# Interface edits in a minibinder against a Micrococcales relaxase domain protein

A phenylalanine on a target helix, met by both helix 1 and helix 2 of a 68-residue minibinder, marks the site examined here. The target is a relaxase/mobilization nuclease domain-containing protein from Micrococcales. All structures and binding effects below are computed predictions, not experimental findings.

Target sequence: MIPNVVRGGRLAGLMNYLVGPGRANEHENQRLIAGDDRVTFAYAPGTELSKYDAFEIAAILDAPRKLHGTEVAKPVYAKDEVAGGFLTDEQGKKIKVGSTPTHVWHCSLSLAASEGAVSDSQWKSIAESFVEKMGFIDPDGAKSSRWVAVHHGASKNGNDHIHLVVQMVREDGTKAKTHNDFHRAQVACRELENEYNLRSLESSVTQQQGVRGRTGGA

Starting binder sequence: MTEEEAKKRMKVILAKMIGTYKLTPEQRKAIIENAPEMFKENLELLASPLFGKVAEPIAKEYIKKYLK

Modelled complex:
């Protein structure tokens, strides 16, 4: 299982892209499979989503950020186009010229080609466990992030995958933690491989026969 | 408007309004789980031309039952 993490600021645009056909019709049978219970309540998992549904889902996911006015962004510093590096003021500090929003945490989870495909119900369980392992879920609710998972059909290269979209502004207006998030995502994927026996399926891919034993797994 | 469309629109309204209240995960879950009964009780009004006038007041009164 291979994670790919990207941070950005275009929640509605990302949702519209993920539920649509894509730039080269690479998206097929795209559907909501998991997410925040407000989203899955409003949009039944397994149903294809319209462009309008994508905008409404994005509005639900973006509500904590708009309600609390919390800014999740990285600074943009003036660069020295001649010498390279950054321009500095008289005190030696970098000169801030703007910021780039990073309140959208986007992660794809892809199976290796030898792992084949899993059902929507298994991807739902994987997605829910992954966001918990990433620390996006607070049992008390206040420090939880809103999120969704979209399952795509067969890609051009045939790797089964989902897309996770997470709002970095929590229910209480605090920021979700991003420190070492790529490394933490790798660790979470190794744990999920063991829990779902994906590595065992990978090692037996040439046989493609029934479920192999549960040695060392759940 | 069909009953199915009225349910879908009311679900979206309720999902958006839940975010405006201080709810525990347990309260939010209870609101969502009991929503089918609330829809059934109000379906005549929600499937009527009055939807735009009654939907938010009905959702608000429903959510308030769980704030105690």
């Amino acid at each position: 299982m291979i994670p790919n993490v990207v941070r950005g600021g275009r929640l509605a645009g990302l949702m519209n892209y993920l539920v649509g056909p894509g730039r080269a019709n690479e998206h097929e049978n795209q559907r909501l499979i998991a997410g925040d219970d407000r989203v899955t309540f409003a949009y039944a998992p397994g149903t294809e989503l319209s462009k309008y549904d994508a905008f409404e889902i994005a509005a639900i996911l973006d509500a904590p950020r708009k309600l609390h006015g919390t800014e999740v962004a990285k600074p943009v510093y003036a660069k020295d186009e001649v010498a390279g590096g950054f321009l500095t003021d008289e005190q030696g500090k970098k000169i801030k010229v703007g910021s780039t929003p990073t309140h959208v945490w986007h992660c794809s989870l892809s199976l290796a080609a030898s792992e084949g495909a899993v059902s929507d119900s298994q991807w739902k369980s994987i997605a829910e466990s992954f966001v918990e392992k990433m620390g996006f879920i607070d049992p008390d609710g206040a420090k939880s992030s809103r999120w969704v998972a979209v399952h795509h059909g067969a890609s051009k290269n045939g790797n089964d995958h989902i897309h996770l979209v997470v709002q970095m502004v929590r229910e209480d207006g605090t920021k979700a933690k991003t420190h070492n998030d790529f490394h933490r995502a790798q660790v979470a994927c190794r744990e999920l491989e063991n829990e779902y026996n994906l590595r065992s399926l990978e090692s037996s891919v040439t046989q493609q026969q029934g479920v192999r034993g549960r040695t060392g797994g759940a | 408007m069909t009953e199915e469309e009225a349910k879908k629109r009311m679900k979206v309204i309720l999902a958006k309004m839940i975010g405006t209240y201080k709810l525990t995960p347990e309260q939010r879950k209870a609101i969502i789980e009991n929503a089918p009964e609330m829809f059934k009780e109000n379906l005549e009004l929600l499937a009527s031309p009055l939807f735009g006038k009654v939907a938010e007041p009905i959702a608000k009164e429903y959510i308030k039952k769980y704030l105690k």

In the starting design, binder Lys11, Leu14, Ile32, Ala35 and Phe39 surround this phenylalanine, target Phe41. Binder Ala15 and Ile18 rest against target Arg38, while binder Lys16 and Arg28 form salt bridges with target Glu56 and Asp37, respectively. Each candidate is made from the best design so far.

(1) The candidate with Leu14→Tyr, Ala15→Trp and Ile32→Trp is compared with the starting design, and its predicted binding is far worse. The original residues lie against target Asp37, Arg38 and Phe41, whereas the candidate has no reliable placement. The added aromatic bulk may crowd the interface, but no single edit can be blamed.

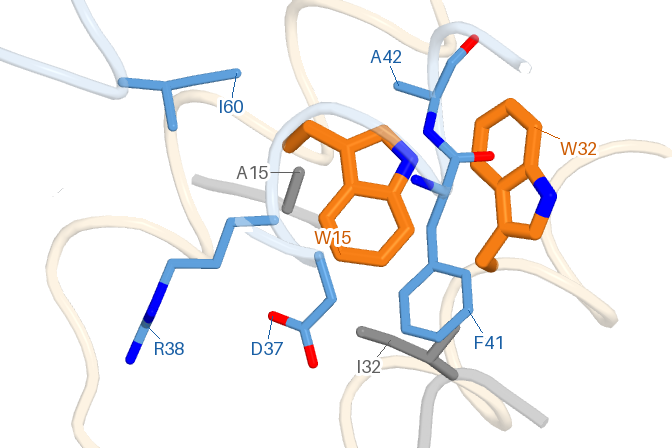
Binder edits Ala15→Trp and Ile32→Trp near target Asp37, Arg38 and Phe41, with old side chains gray, new ones orange and target residues blue. Only one of the repeated predictions is pictured each time, with dashes for its possible hydrogen bonds; the discussion ignores those that don't recur across predictions.

(2) Carrying Ala15→Gly, the binder is predicted to interact more weakly than the starting design. Alanine sits against target Arg38, while glycine only grazes Arg38 and Ile60. Binder Lys11 also loses target Ala42, and binder Phe39 loses target Phe41. The alanine methyl probably both fills a small space and steadies helix 1.

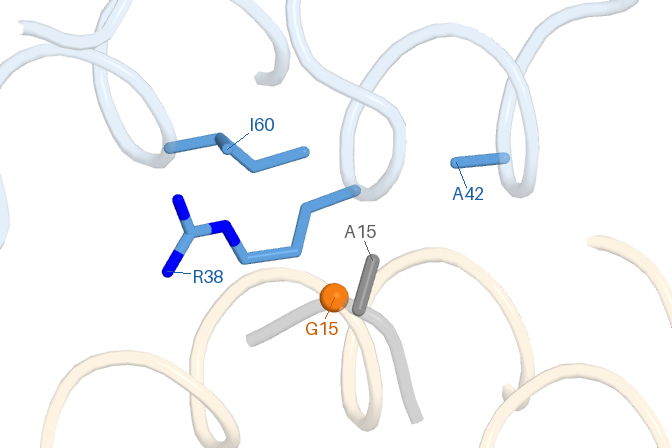
Binder edit Ala15→Gly with target Arg38, Ala42 and Ile60.

(3) Ala15→Leu, Pro25→Val and Phe39→Tyr together give a far worse predicted binder. In the starting design these positions touch target Arg38, the Asp140–Gly141 loop and Phe41, respectively. The edited complex is too uncertain for its contacts to explain the loss.

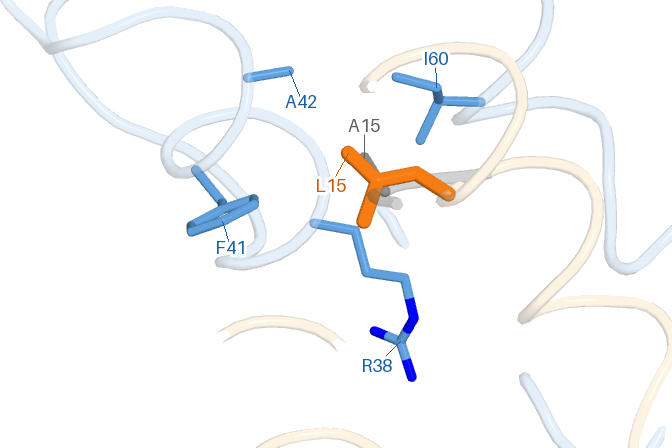
Binder edit Ala15→Leu with target Arg38, Phe41, Ala42 and Ile60.

(4) The Lys16→His candidate is assessed against the starting design, and its modelled binding is worse. The salt bridge to target Glu56 becomes a hydrogen bond, and the histidine leans on target Ala59 and Ile60. Binder Ala15 gains target Ile60, while binder Phe39 loses target Phe41. Histidine is mostly uncharged at neutral pH, and the extra packing apparently does not make up for the lost charge pair.

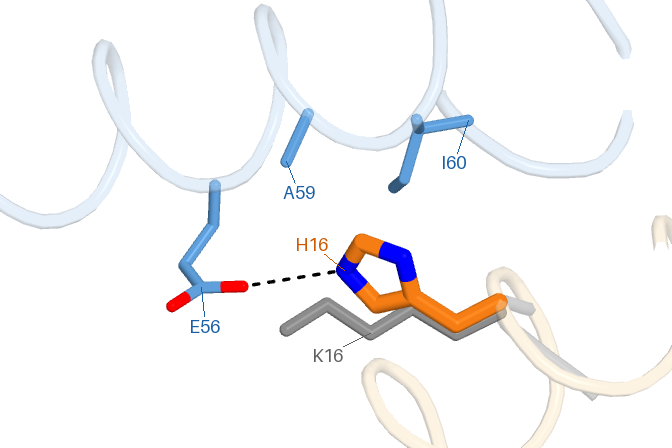
Binder edit Lys16→His with target Glu56, Ala59 and Ile60.

(5) With Ala35→Phe, the binder forms a stronger predicted interaction than the starting design. Both side chains reach from helix 2 to target Phe41, but a ring probably covers more of it than a methyl can. Binder Lys8 gains contact with target Tyr43, and binder Phe39 leaves Phe41. This candidate becomes the best design so far.

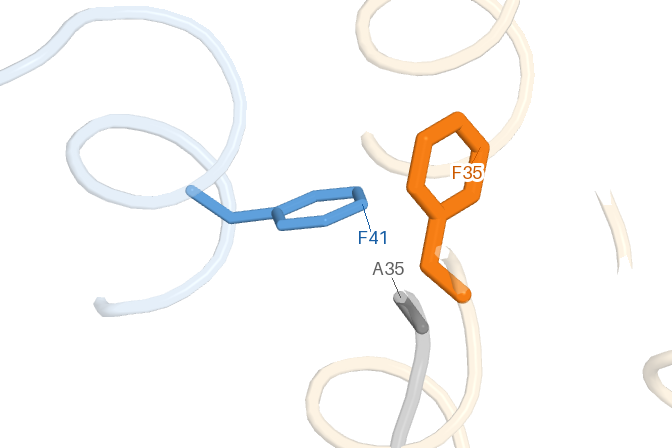
Binder edit Ala35→Phe beside target Phe41.

(6) Ala15→Leu, Lys16→Val and Ile18→Ser: a far worse binder by prediction. In the best design so far, these helix 1 residues cover target Arg38, Glu56 and Ile60; the candidate yields no dependable complex. Crowding at position 15, loss of the lysine's salt bridge and loss of nonpolar surface at position 18 could each contribute.

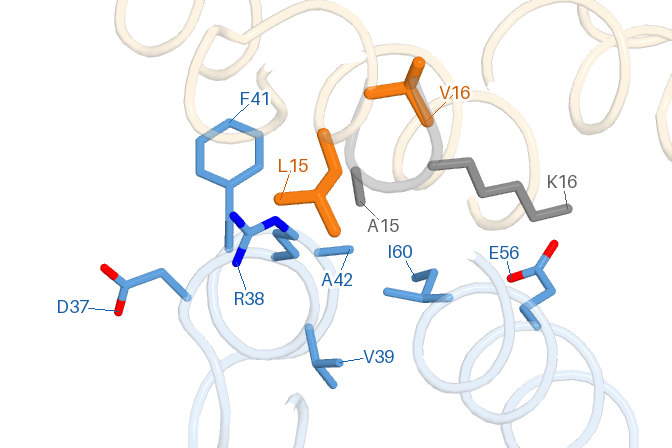
Binder edits Ala15→Leu and Lys16→Val with target Arg38, Phe41, Glu56 and Ile60.

(7) The Ala15→Lys candidate is set against the best design so far, and its computed binding is far worse. Alanine fits against target Arg38 and Ile60, but with lysine the binder cannot be placed with confidence. A long cationic side chain probably lacks room here and may be repelled by Arg38. Together with the glycine result, this suggests a space suited to a methyl group.

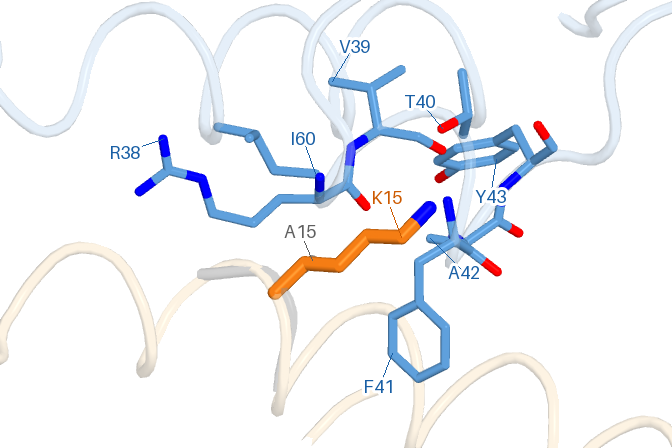
Binder edit Ala15→Lys, laid onto the earlier design's pose, with target Arg38, Ala42 and Ile60.

(8) Carrying Leu14→Ile, the binder has a predicted interaction that roughly matches that of the best design so far. Either isomer lies against target Phe41, so this nonpolar contact seems to tolerate a shift in branching. Leu14 is retained.

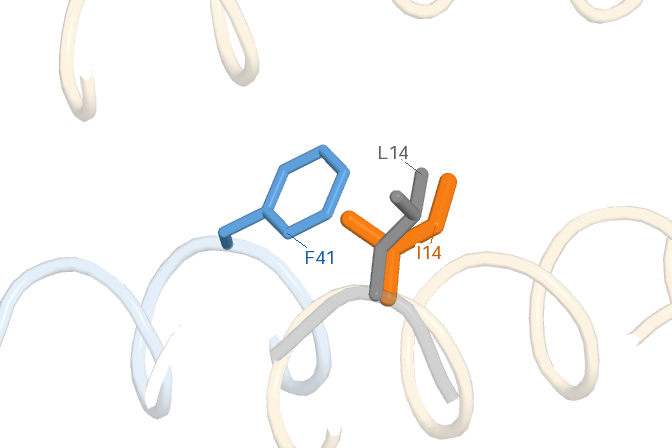
Binder edit Leu14→Ile beside target Phe41.

(9) Ile18→Thr makes a far worse predicted binder. Isoleucine rests on target Arg38, and with threonine no trustworthy binding arrangement emerges. Threonine keeps the β-branch but is smaller and more polar, which suggests that the arginine needs a substantial nonpolar surface to lie against.

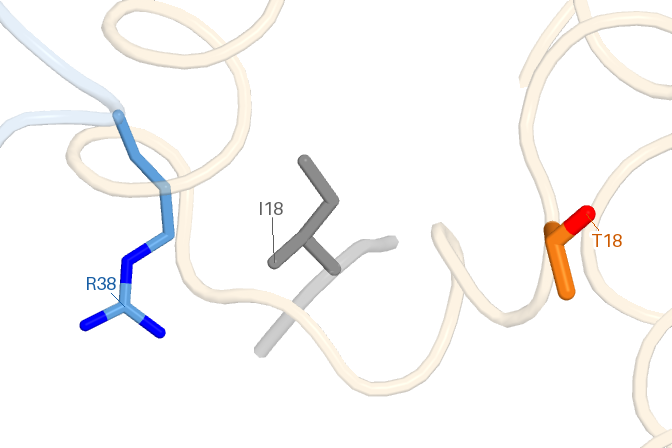
Binder edit Ile18→Thr, superimposed on the earlier design's pose, beside target Arg38.

(10) The Phe35→Val candidate is compared with the best design so far and is predicted to bind worse. Valine still touches target Phe41, and the backbone of binder Gly19 gains a hydrogen bond to target Arg146. Since both alanine and valine trail phenylalanine, the size or aromatic character of the ring probably matters.

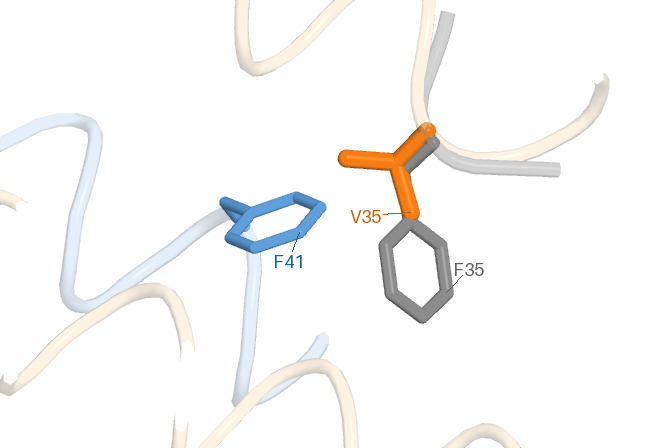
Binder edit Phe35→Val beside target Phe41.

(11) With Lys11→Arg, Gly19→Ala and Ile32→Phe, the modelled interaction is stronger than that of the best design so far. Binder Arg11 stays against target Phe41 and hydrogen-bonds to its backbone, giving up the lysine's contact with target Ala42. Where Gly19 only skims the target, binder Ala19 meets Ile60 and makes a backbone hydrogen bond to Arg146. Binder Phe32 keeps target Asp37 and Phe41 and adds Arg38, while binder Lys8 loses target Tyr43. The gain cannot be divided among the edits, and all three are carried forward.

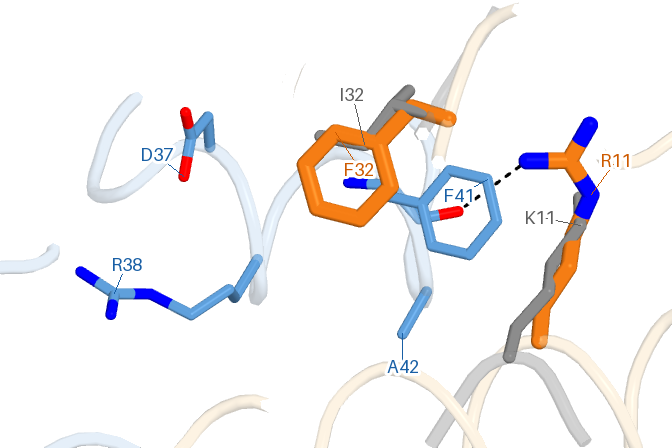
Binder edits Ile32→Phe and Lys11→Arg with target Asp37, Arg38, Phe41 and Ala42.

(12) Arg11→Gln: a far worse binder in the prediction. Glutamine touches target Phe41 and Ala42, and binder Lys8 regains target Tyr43, but the hydrogen bond to the Phe41 backbone disappears. That bond, the positive charge or both appear to matter more than the recovered packing.

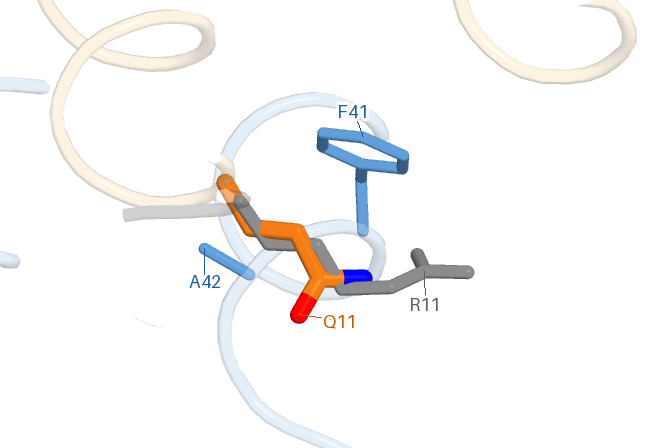
Binder edit Arg11→Gln with target Phe41 and Ala42.

(13) The candidate with Arg11→Phe, Lys16→Leu and Thr20→Ile is weighed against the best design so far, and its expected binding is far worse. Its position on the target is unresolved. The nonpolar replacements cannot supply the hydrogen bond to target Phe41 or the salt bridge to target Glu56, a plausible cause. Binder Thr20 only brushes target Ala63 and Leu67 beforehand, and its part is unknown.

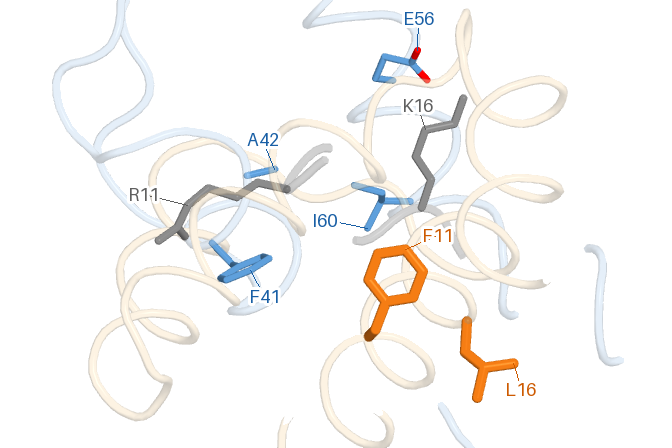
Binder edits Lys16→Leu and Arg11→Phe, laid onto the earlier design's pose, with target Phe41, Ala42, Glu56 and Ile60.

(14) Carrying Phe32→Trp, the binder is predicted to interact more weakly than the best design so far. Tryptophan keeps target Asp37, Arg38 and Phe41 and adds a hydrogen bond to Asp37. Binder Lys8 gains target Tyr43 and a salt bridge to Asp53, and binder Arg11 reaches target Ala42. However, binder Lys16 and Pro25 lose their packing against target Glu56 and Gly141, respectively. The larger ring may shift the helices, though these mixed changes do not clearly explain the result.

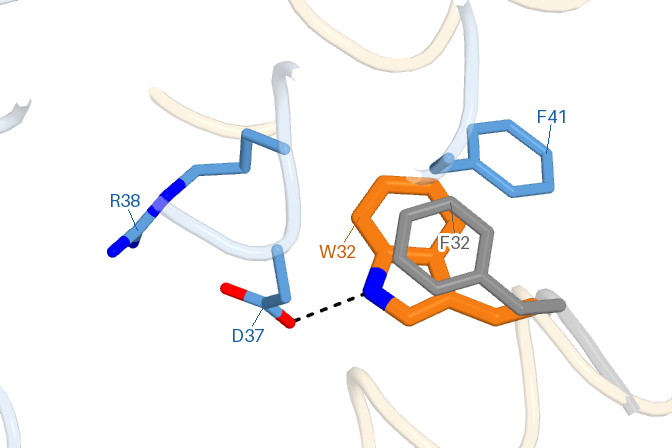
Binder edit Phe32→Trp with target Asp37, Arg38 and Phe41.

(15) Val12→Arg gives a better predicted binder. Valine lies against target Tyr43 and Glu56. Arginine keeps Tyr43, contacts target Ala42 and hydrogen-bonds to its backbone, and forms a salt bridge with target Asp53. Its reach and charge seem to suit this acidic part of the site, although binder Lys16 loses target Ile60. The edit is carried forward.

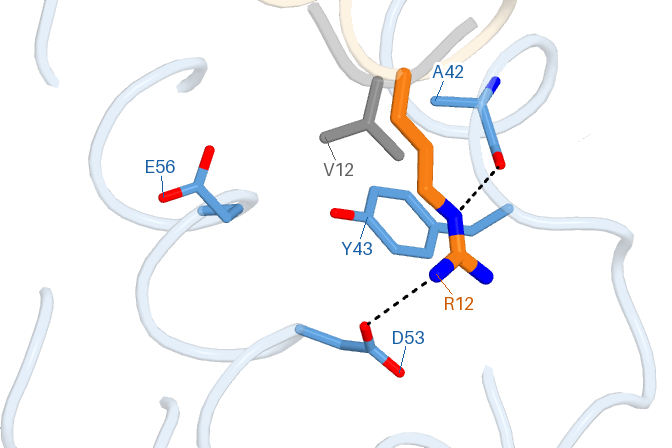
Binder edit Val12→Arg with target Ala42, Tyr43, Asp53 and Glu56.

(16) The Arg12→Leu candidate is assessed against the best design so far, and its computed binding is far worse. Like valine, leucine touches target Tyr43 and Glu56 without polar bonds to Ala42 or Asp53. Binder Lys16 shifts its packing from target Glu56 to Ile60, and binder Ala19 loses both Ile60 and its hydrogen bond to target Arg146. This supports the inference that nonpolar bulk cannot replace the arginine's polar contacts.

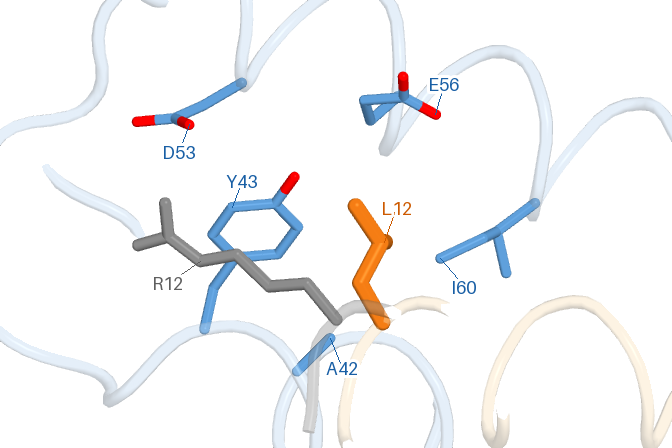
Binder edit Arg12→Leu with target Ala42, Tyr43, Asp53, Glu56 and Ile60.

The best design overall is candidate 15, which carries Lys11→Arg, Val12→Arg, Gly19→Ala, Ile32→Phe and Ala35→Phe. It is predicted to bind far better than the starting design, and its interface is modelled with confidence.

Final binder sequence: MTEEEAKKRMRRILAKMIATYKLTPEQRKAIFENFPEMFKENLELLASPLFGKVAEPIAKEYIKKYLK

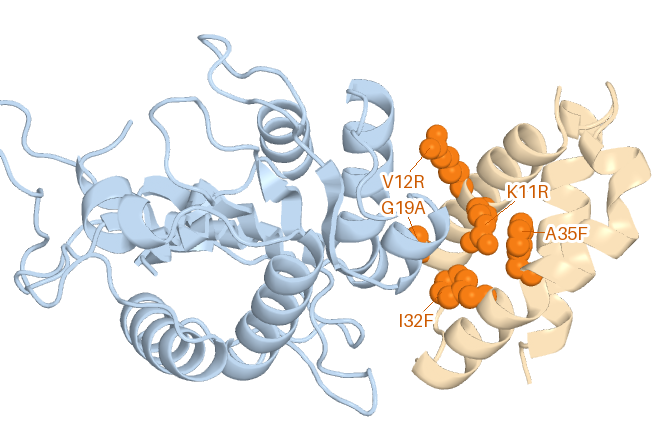
The final complex, with the target pale blue, the binder pale orange and side chains that differ from the start as orange spheres.

The predictions favor a binder that surrounds target Phe41 with nonpolar side chains: phenylalanine at position 35, leucine or isoleucine at 14, and phenylalanine rather than tryptophan at 32. Against target Arg38, they favor a small alanine at binder position 15 and a nonpolar isoleucine at 18.

Along helix 1, they favor long cationic side chains: Arg11 for the backbone of target Phe41, Arg12 for target Asp53 and the Ala42 backbone, and Lys16 for target Glu56. Binder Arg11, Ala19 and Phe32 are shown to improve on their starting residues only as a group. Binder Pro25 and Arg28 also contact the target, at the Asp140 loop and around Asp37, but neither is tested alone.

The predictions disfavor glycine or lysine at binder position 15, and probably other large residues there, as well as threonine at 18, small side chains at 35 and neutral replacements at 11, 12 or 16.